# Tuning a minibinder against an OsmC family peroxiredoxin

The target was an OsmC family peroxiredoxin from Chloroflexota. The binding site combined a β-strand available for backbone pairing, the adjoining sheet face and a neighboring helix rich in charged residues.

Target sequence: MAQEISAQVVLQEDRRFSGTAGSGYSVQLDGAVEVGSQSGLTPMEMMLIGLAGCSAMDVVSILEKKRQPVQGLEVRAFGNRRDTYPTVFESVTLEYIVRGEGIEPEDVEQAIHLSRERYCPVWAMLGESANITATFQLVQEEAAPMPGD

Starting 78-residue minibinder: REVARVIRRVRDREEARRLAREYVRRLGPRFIAGSFEEDGRLVQGVFKAFEPKTEEDRRAIEELARETRAERVEFVRR

In silico complex, binder last:
């Protein structure tokens, strides 16, 4: 059986909280701009980072296993919340910016598909209540000019 | 596994981003839209994620191709 994962948040002042995981790493939380002091992530932003990060790790691993020459990866997440309480995400769009020459677009698509269908637990959890869609940009880094090219 | 894709040209990355978001919003989470270079030109591809292939799926892909005035529709085995 897998070891338990844990986290805690401790009120500091107003809407500022210090969050610490059982791993010992910490993040600063704050309220939304209307009630916060802009000194940390909102809990909803943390959800988006968790989703994007979870899937980013899948995509990097899958593309490396497929021997694709990944030179960079950025994953952006854009969430829309419903108007009524609780104001959950109704939809989230993930945008994957994959850098590297010689990467096949179909391999990028497959990596995202596998993250969605098999590997990303955050996607599986959030996808029960939000419509999560994915787009990508495959950006080739231009090689330095070579003499005689 | 077989992936269907609909390919069209786009002028730049901003158009590609805008179209990709529009496509997946319309078509739903079973589709992925991405841009890449092909023969020195930027193109936008719309990919149906790996799923059981049905006549309904093929019709949806062909309809998308017509609506977007795609250059081509491909079925690629990977």
């Amino acid at each position: 059986m897998a070891q338990e994962i844990s986290a805690q948040v401790v009120l500091q002042e107003d809407r500022r909280f210090s969050g610490t995981a059982g791993s010992g790493y910490s993040v600063q939380l704050d309220g939304a701009v209307e009630v916060g002091s802009q000194s940390g992530l909102t809990p909803m932003e943390m959800m988006l980072i968790g989703l994007a990060g979870c899937s980013a790790m899948d995509v990097v691993s899958i593309l490396e296993k497929k021997r694709q020459p990944v030179q960079g990866l950025e994953v952006r997440a854009f969430g829309n919340r419903r108007d009524t309480y609780p104001t959950v995400f109704e939809s989230v769009t993930l945008e994957y910016i994959v850098r590297g020459e010689g990467i096949e677009p179909e391999d990028v698509e497959q990596a995202i598909h596998l993250s969605r269908e098999r590997y990303c637990p955050v996607w599986a959890m959030l996808g029960e209540s939000a419509n999560i869609t994915a787009t990508f940009q495959l950006v080739q880094e231009e090689a330095a000019p070579m003499p005689g090219d | 596994r077989e992936v269907a894709r609909v390919i069209r040209r786009v002028r730049d990355r901003e158009e590609a981003r805008r179209l990709a978001r529009e496509y997946v919003r319309r078509l739903g989470p079973r589709f992925i839209a991405g841009s890449f270079e092909e023969d020195g030109r930027l193109v936008q591809g719309v990919f149906k994620a790996f799923e059981p292939k049905t006549e309904e799926d093929r019709r949806a892909i062909e309809e998308l191709a017509r609506e977007t005035r795609a250059e081509r529709v491909e079925f690629v085995r990977r």

All structures and binding changes came from a model's predictions of each variant's interface, and none was measured. Substitutions refer to the binder, and each round was compared with the working design, the best one up to that point.

## Round 1: R5K, R17Y and E37H

Binder Arg5 and Arg17 formed salt bridges with target Glu106 and Glu95, respectively, while binder Glu37 grazed target Gln140. The substitutions were predicted to weaken binding. Lys5 kept its bridge, but Tyr17 only rested against target Glu95, and His37 made no lasting contact. Losing the charge pair at position 17 was a plausible cause.

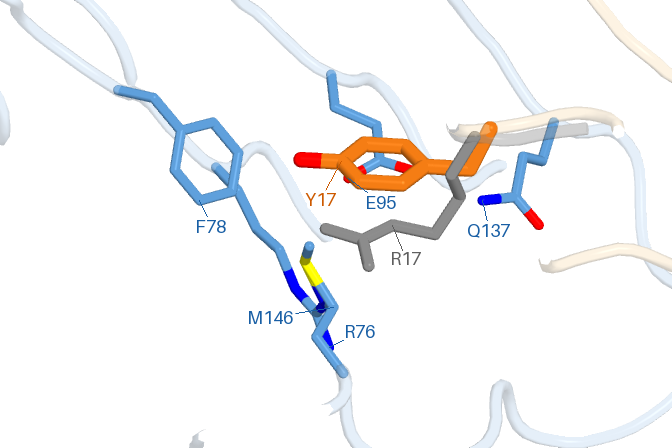
R17Y near target Arg76, Glu95 and Gln137, with the old side chain gray, the new one orange and target residues blue. These views use one predicted model apiece and draw its polar contacts as dashes; only those that persist from model to model count as bonds in the text.

## Round 2: R1Q and F36Y

Binder Arg1, in a loop, paired with target Glu109, and binder Phe36, on the second strand, lay against target Pro105 and Leu138. This combination was expected to enhance affinity and became the working design. Gln1 had no steady partner, while Tyr36 kept both contacts. Tyrosine may have suited a partly exposed patch by adding a polar tip to the ring, though neither substitution was tested alone.

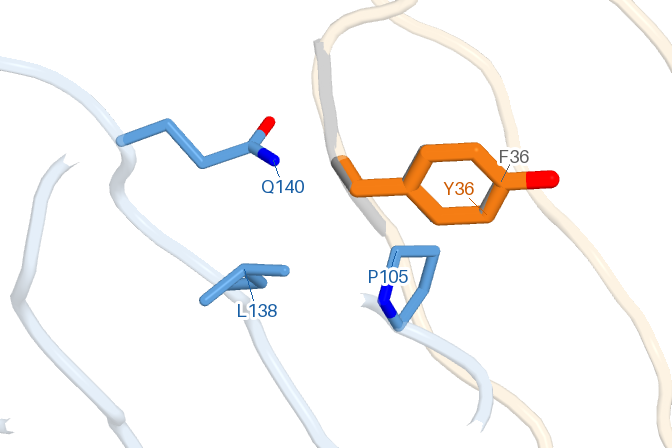
F36Y beside target Pro105, Leu138 and Gln140.

## Round 3: R17W and E37F

On the binder's first helix, Arg17 bridged to target Glu95, while binder Glu37 made a backbone hydrogen bond to target Gln140. Replacing both was predicted to impair binding. Trp17 spread across the target sheet and hydrogen-bonded to its Gln137, and binder Arg21 took over the salt bridge, leaving target Phe78. Phe37 lost contact. The broader packing apparently did not repay those losses.

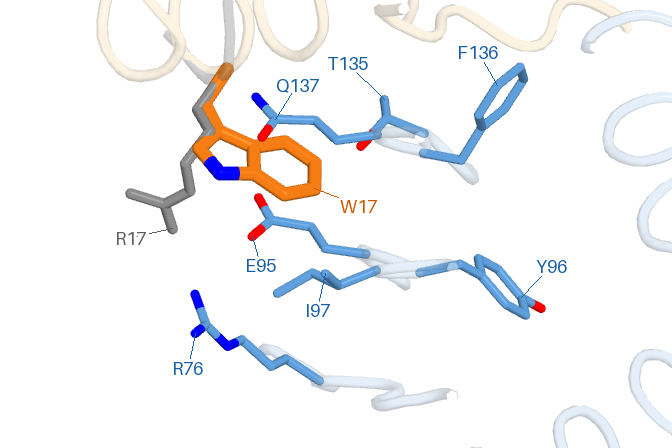
R17W with target Glu95, Ile97, Thr135 and Gln137.

## Round 4: F31L and G34E

The binder's loop residue Phe31 brushed target Arg116 and Ala134, and its second-strand Gly34 lightly touched target Phe136. Affinity was expected to fall sharply, and the variant could not be placed reliably. Gly34 sat between two residues that paired with the target's backbone, so there may have been little room for a side chain.

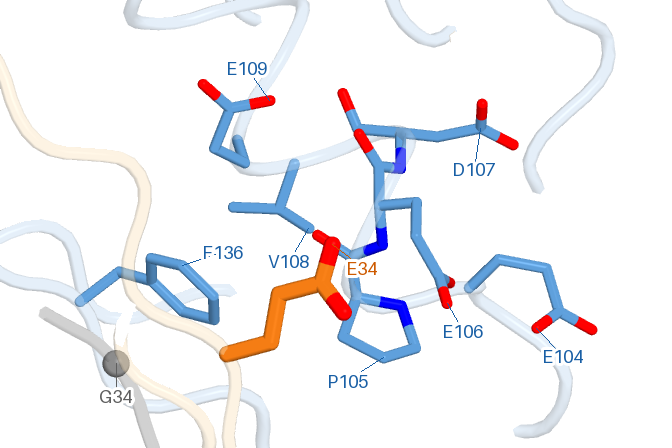
G34E laid onto the earlier design's pose, near target Pro105, Glu109 and Phe136.

## Round 5: I32M and E37F

Binder Ile32 nestled between the target's helix (Glu109, Ile112, His113) and strand (Ala134, Phe136), while binder Glu37 bonded to target Gln140. The pair was predicted to weaken binding. Met32 no longer reached target His113, and Phe37 lost the hydrogen bond. Branched isoleucine may have fitted better, but E37F, shared with round 3, could also have been responsible.

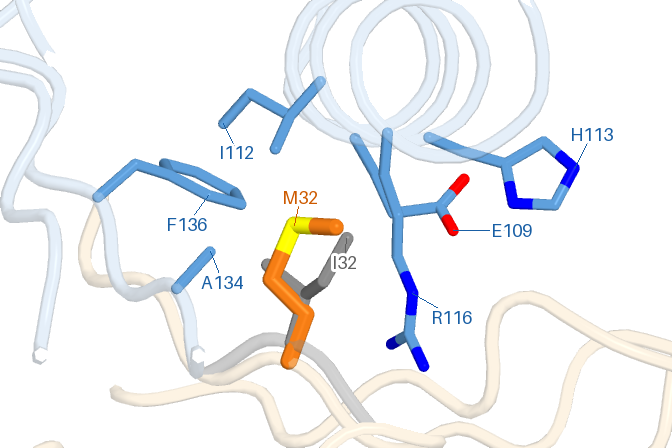
I32M among target Glu109, Ile112, His113 and Phe136.

## Round 6: R13A and Y36I

Arg13, on the binder's first helix, leaned on target Val139, and binder Tyr36 covered target Pro105 and Leu138. These substitutions were predicted to impair binding severely. No dependable complex emerged, so lost packing from the two smaller side chains was only a possible explanation.

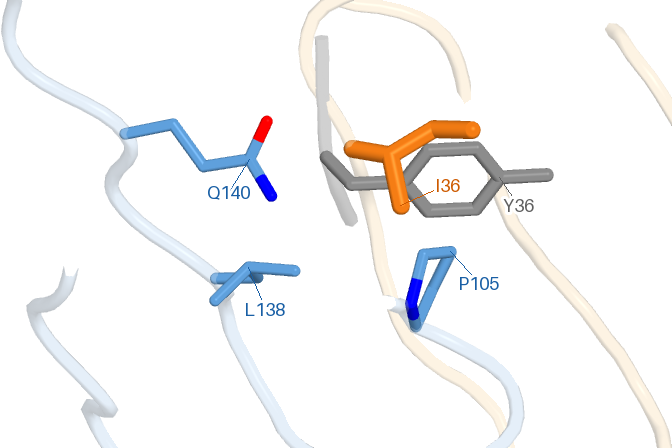
Y36I next to target Pro105, Leu138 and Gln140.

## Round 7: F31L, A33Y and G34M

Binder Ala33 made backbone hydrogen bonds with target Ala134 and Phe136, whereas binder Phe31 and Gly34 made only glancing contacts. The trio was expected to reduce affinity greatly, and its binding geometry was uncertain. Bulky side chains at positions 33 and 34 may have held the pairing strands apart.

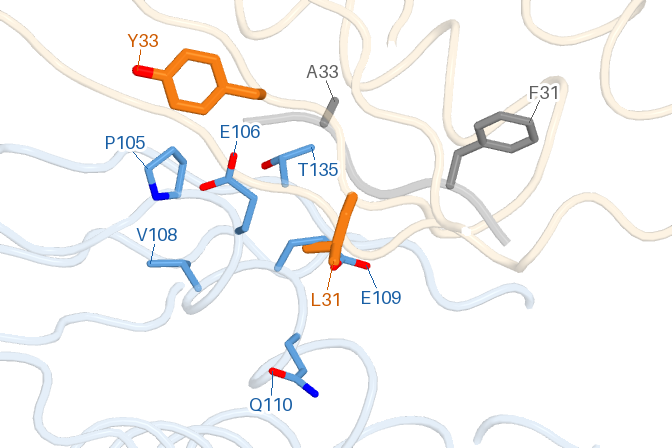
A33Y and F31L laid onto the earlier design's pose, with target Pro105, Glu109 and Thr135.

## Round 8: I32F and R78L

Binder Ile32 sat between the target's helix and strand, and the binder's terminal Arg78 formed a salt bridge with target Glu109. Much weaker binding was predicted, with no trustworthy arrangement to inspect. Phenylalanine could have crowded the groove, and leucine could not have preserved the charge pair.

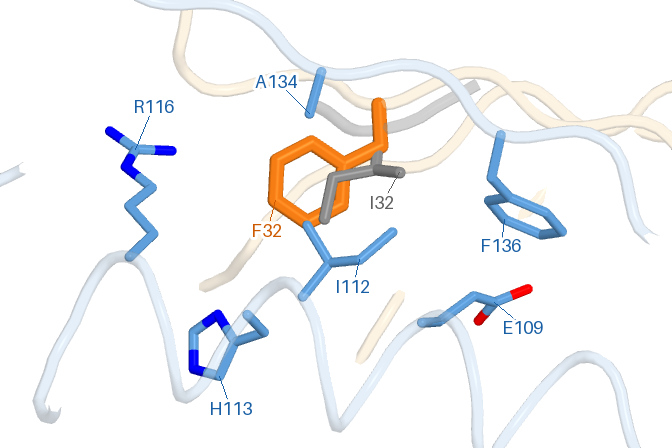
I32F amid target Ile112, His113, Ala134 and Phe136.

## Round 9: P29R and R78I

The binder's loop residue Pro29 touched target Thr133 and made a backbone hydrogen bond to target Arg116, while binder Arg78 paired with target Glu109. The changes were expected to reduce affinity. Arg29 kept the hydrogen bond but lost the packing, and Ile78 only skimmed target Gln110. Either loss could have mattered.

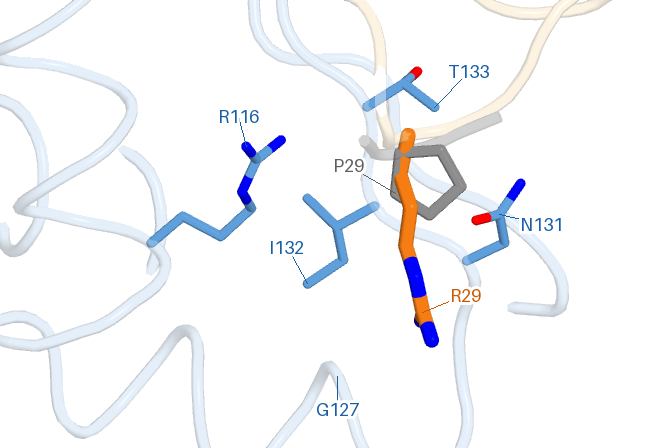
P29R near target Arg116, Asn131 and Thr133.

## Round 10: Y36M and F47L

Binder Tyr36 rested on target Pro105 and Leu138, and Phe47, on the binder's third strand, met target Glu109 and Phe136. Removing both rings was predicted to weaken binding drastically. The model gave no reliable placement, but these patches may have needed broad, rigid aromatic surfaces.

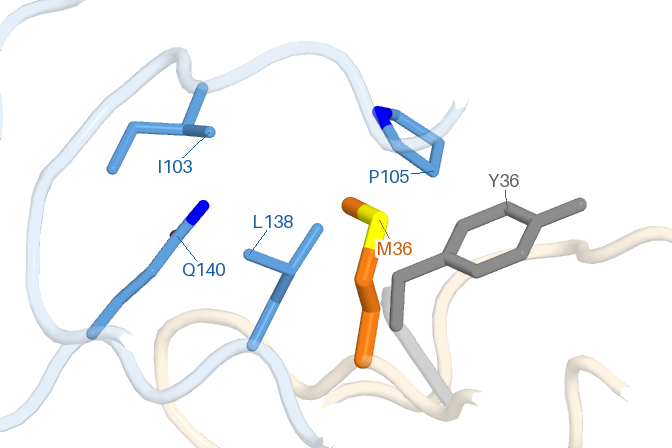
Y36M beside target Ile103, Pro105 and Leu138.

## Round 11: R13E and R78Q

Binder Arg13 contacted target Val139, and binder Arg78 bridged to target Glu109. Predicted binding was impaired. Glu13 merely grazed target Gln137, while Gln78 lay against target Glu106 without a salt bridge. Giving up the reach and charge of both arginines probably cost more than the new contacts returned.

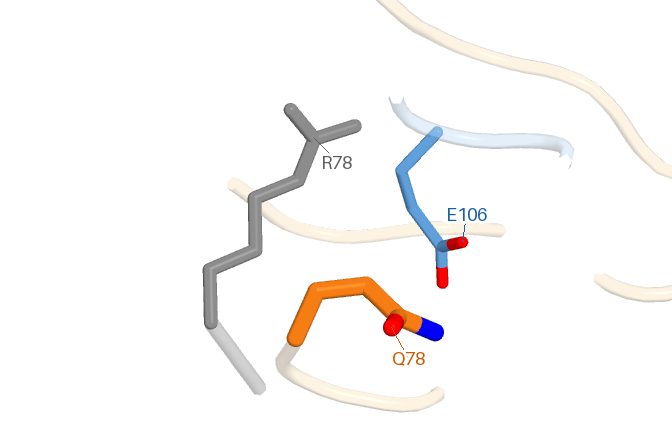
R78Q near target Glu106, with the old binder laid onto the new pose.

## Round 12: A49Q and P52E

Ala49, on the binder's third strand, touched target His113, while binder Pro52 sat in a loop with no steady target contact. Together the substitutions were predicted to strengthen binding, and both were carried forward. Gln49 kept the packing and added hydrogen bonds to target Glu109 and His113. Those bonds offered a possible explanation, although Glu52, still without a partner, could have acted indirectly.

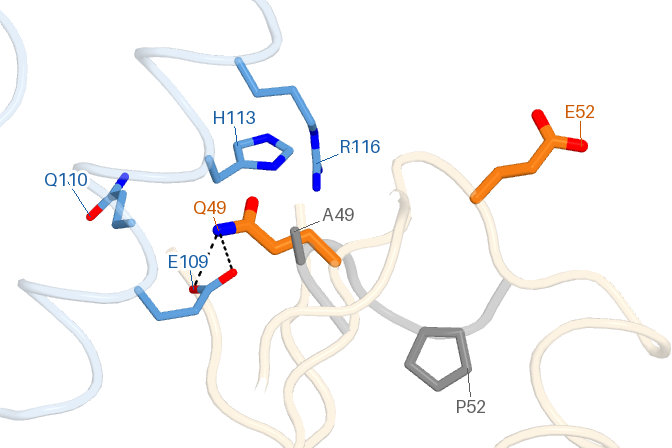
A49Q and P52E with target Glu109, Gln110, His113 and Arg116.

## Round 13: F31M and G34P

Binder Phe31 lay at the fringe of target Arg116 and Ala134, and binder Gly34 just reached target Phe136. A large reduction in affinity was expected, and no credible complex was obtained. Proline lacks a backbone NH and distorts β-strands, so it may have disrupted the pairing. As before, however, position 31 changed alongside Gly34.

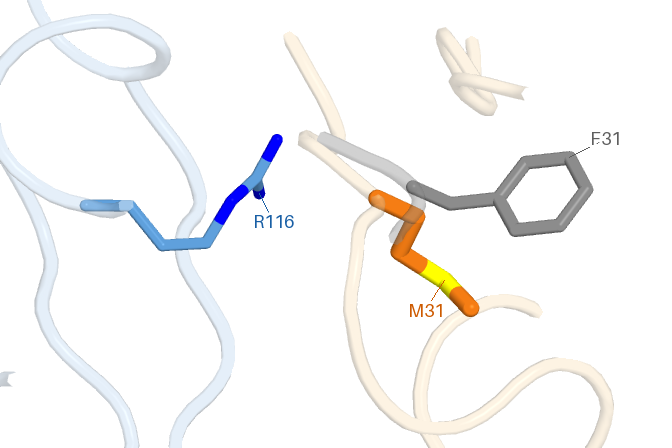
F31M next to target Arg116.

## Round 14: R5E and R78Y

Binder Arg5 paired with target Glu106, while binder Arg78 bridged to target Glu109 and hydrogen-bonded to target Gln110. Binding was predicted to be essentially unchanged, so the working design stayed. Glu5 faced the like charge of target Glu106, but Tyr78 hydrogen-bonded to that residue's backbone and to target Glu109. Either the effects offset each other or both were small.

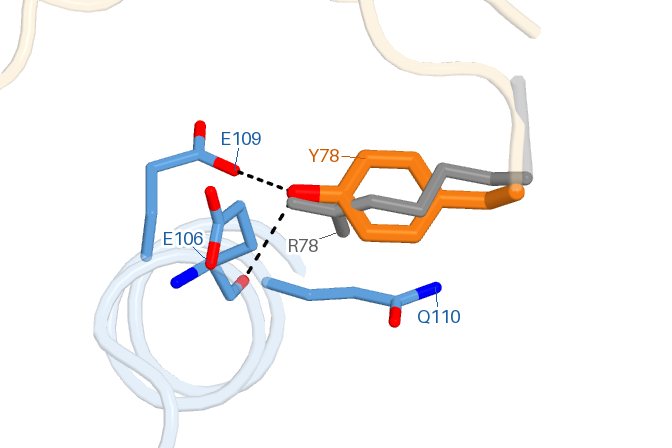
R78Y with target Glu106, Glu109 and Gln110.

## Round 15: R13M and V24T

On the binder's first helix, Arg13 now hydrogen-bonded to the backbone of target Leu138, and Val24 sat against target Thr133 and Thr135. The pair was predicted to impair binding markedly. Met13 traded that bond for packing against target Gln137, Thr24 lost target Thr135, and binder Ile32 lost target Ala134. The helix may have sat less snugly on the sheet.

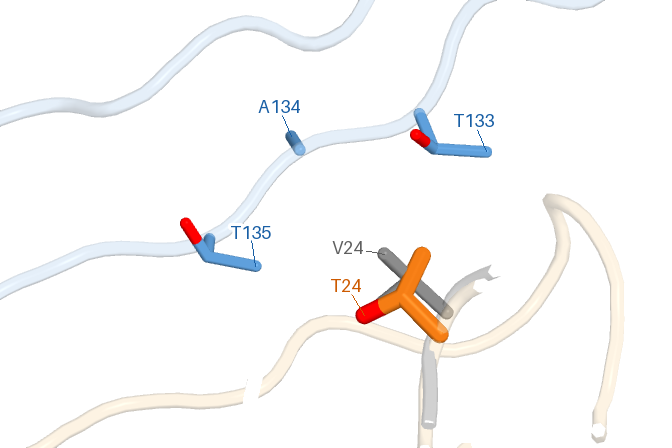
V24T beside target Thr133, Ala134 and Thr135.

## Round 16: R5L, F31V and Q49A

Binder Arg5 bridged to target Glu106, binder Phe31 brushed target Arg116 and Ala134, and binder Gln49 bonded to target Glu109 and His113. The set was predicted to improve binding and was kept. Leu5 and Ala49 made no steady target contacts, and Val31 only grazed target Ala134. Binder Arg78, however, gained packing and a hydrogen bond with target His113, perhaps using space vacated by Gln49. The substituted residues' own contacts did not explain the gain.

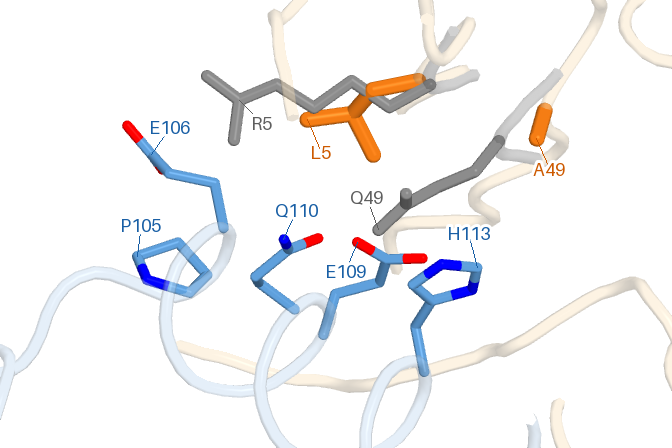
Q49A and R5L with target Glu106, Glu109 and His113.

## Round 17: I32V, A33R and S35N

Binder Ile32 occupied the groove, while binder Ala33 and Ser35 paired with the backbone of target Ala134, Phe136 and Leu138. These changes were expected to reduce affinity substantially. The pairing survived and Arg33 gained a salt bridge to target Asp149, but Val32 lost target His113, and the binder's helix lost packing against target Val139 and Glu95. Poorer packing probably outweighed the added contacts.

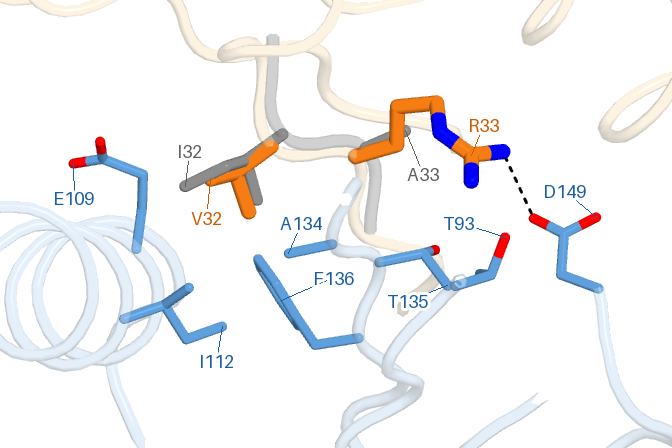
I32V and A33R with target Ile112, Thr135, Phe136 and Asp149.

## The resulting design and what this target wants

The best design came from round 16 and was predicted to bind far more strongly than the start. It carried R1Q, R5L, F31V, F36Y and P52E, with position 49 back to alanine.

Final sequence: QEVALVIRRVRDREEARRLAREYVRRLGPRVIAGSYEEDGRLVQGVFKAFEEKTEEDRRAIEELARETRAERVEFVRR

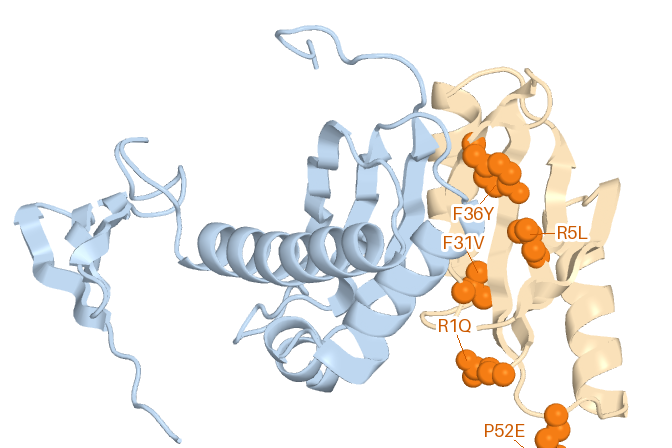
The final complex, with the target pale blue, the binder pale orange and side chains that differ from the start as orange spheres.

The predictions favored a binder strand paired through Ala33 and Ser35 with the target backbone from Ala134 to Leu138. Around it, they favored isoleucine at binder position 32 between the target's helix and strand, an aromatic ring at 36 over target Pro105 and Leu138, and another at 47 against target Phe136.

On the binder's helix, the preferred pattern was small nonpolar Ala20 and Val24 against target Thr135, a long Arg13 against target Val139, and a positive Arg17 opposite target Glu95. Binder position 78 appeared to suit a long hydrogen-bonding side chain that reached target Glu109, whereas the salt bridges from binder positions 1 and 5 were dispensable.

The predictions disfavored variants that replaced binder Gly34, enlarged Ala33, reshaped Ile32 or removed the rings at 36 and 47. Because substitutions always came in groups, each preference remained an inference, but new contacts generally did not pay when they came at the expense of this central packing.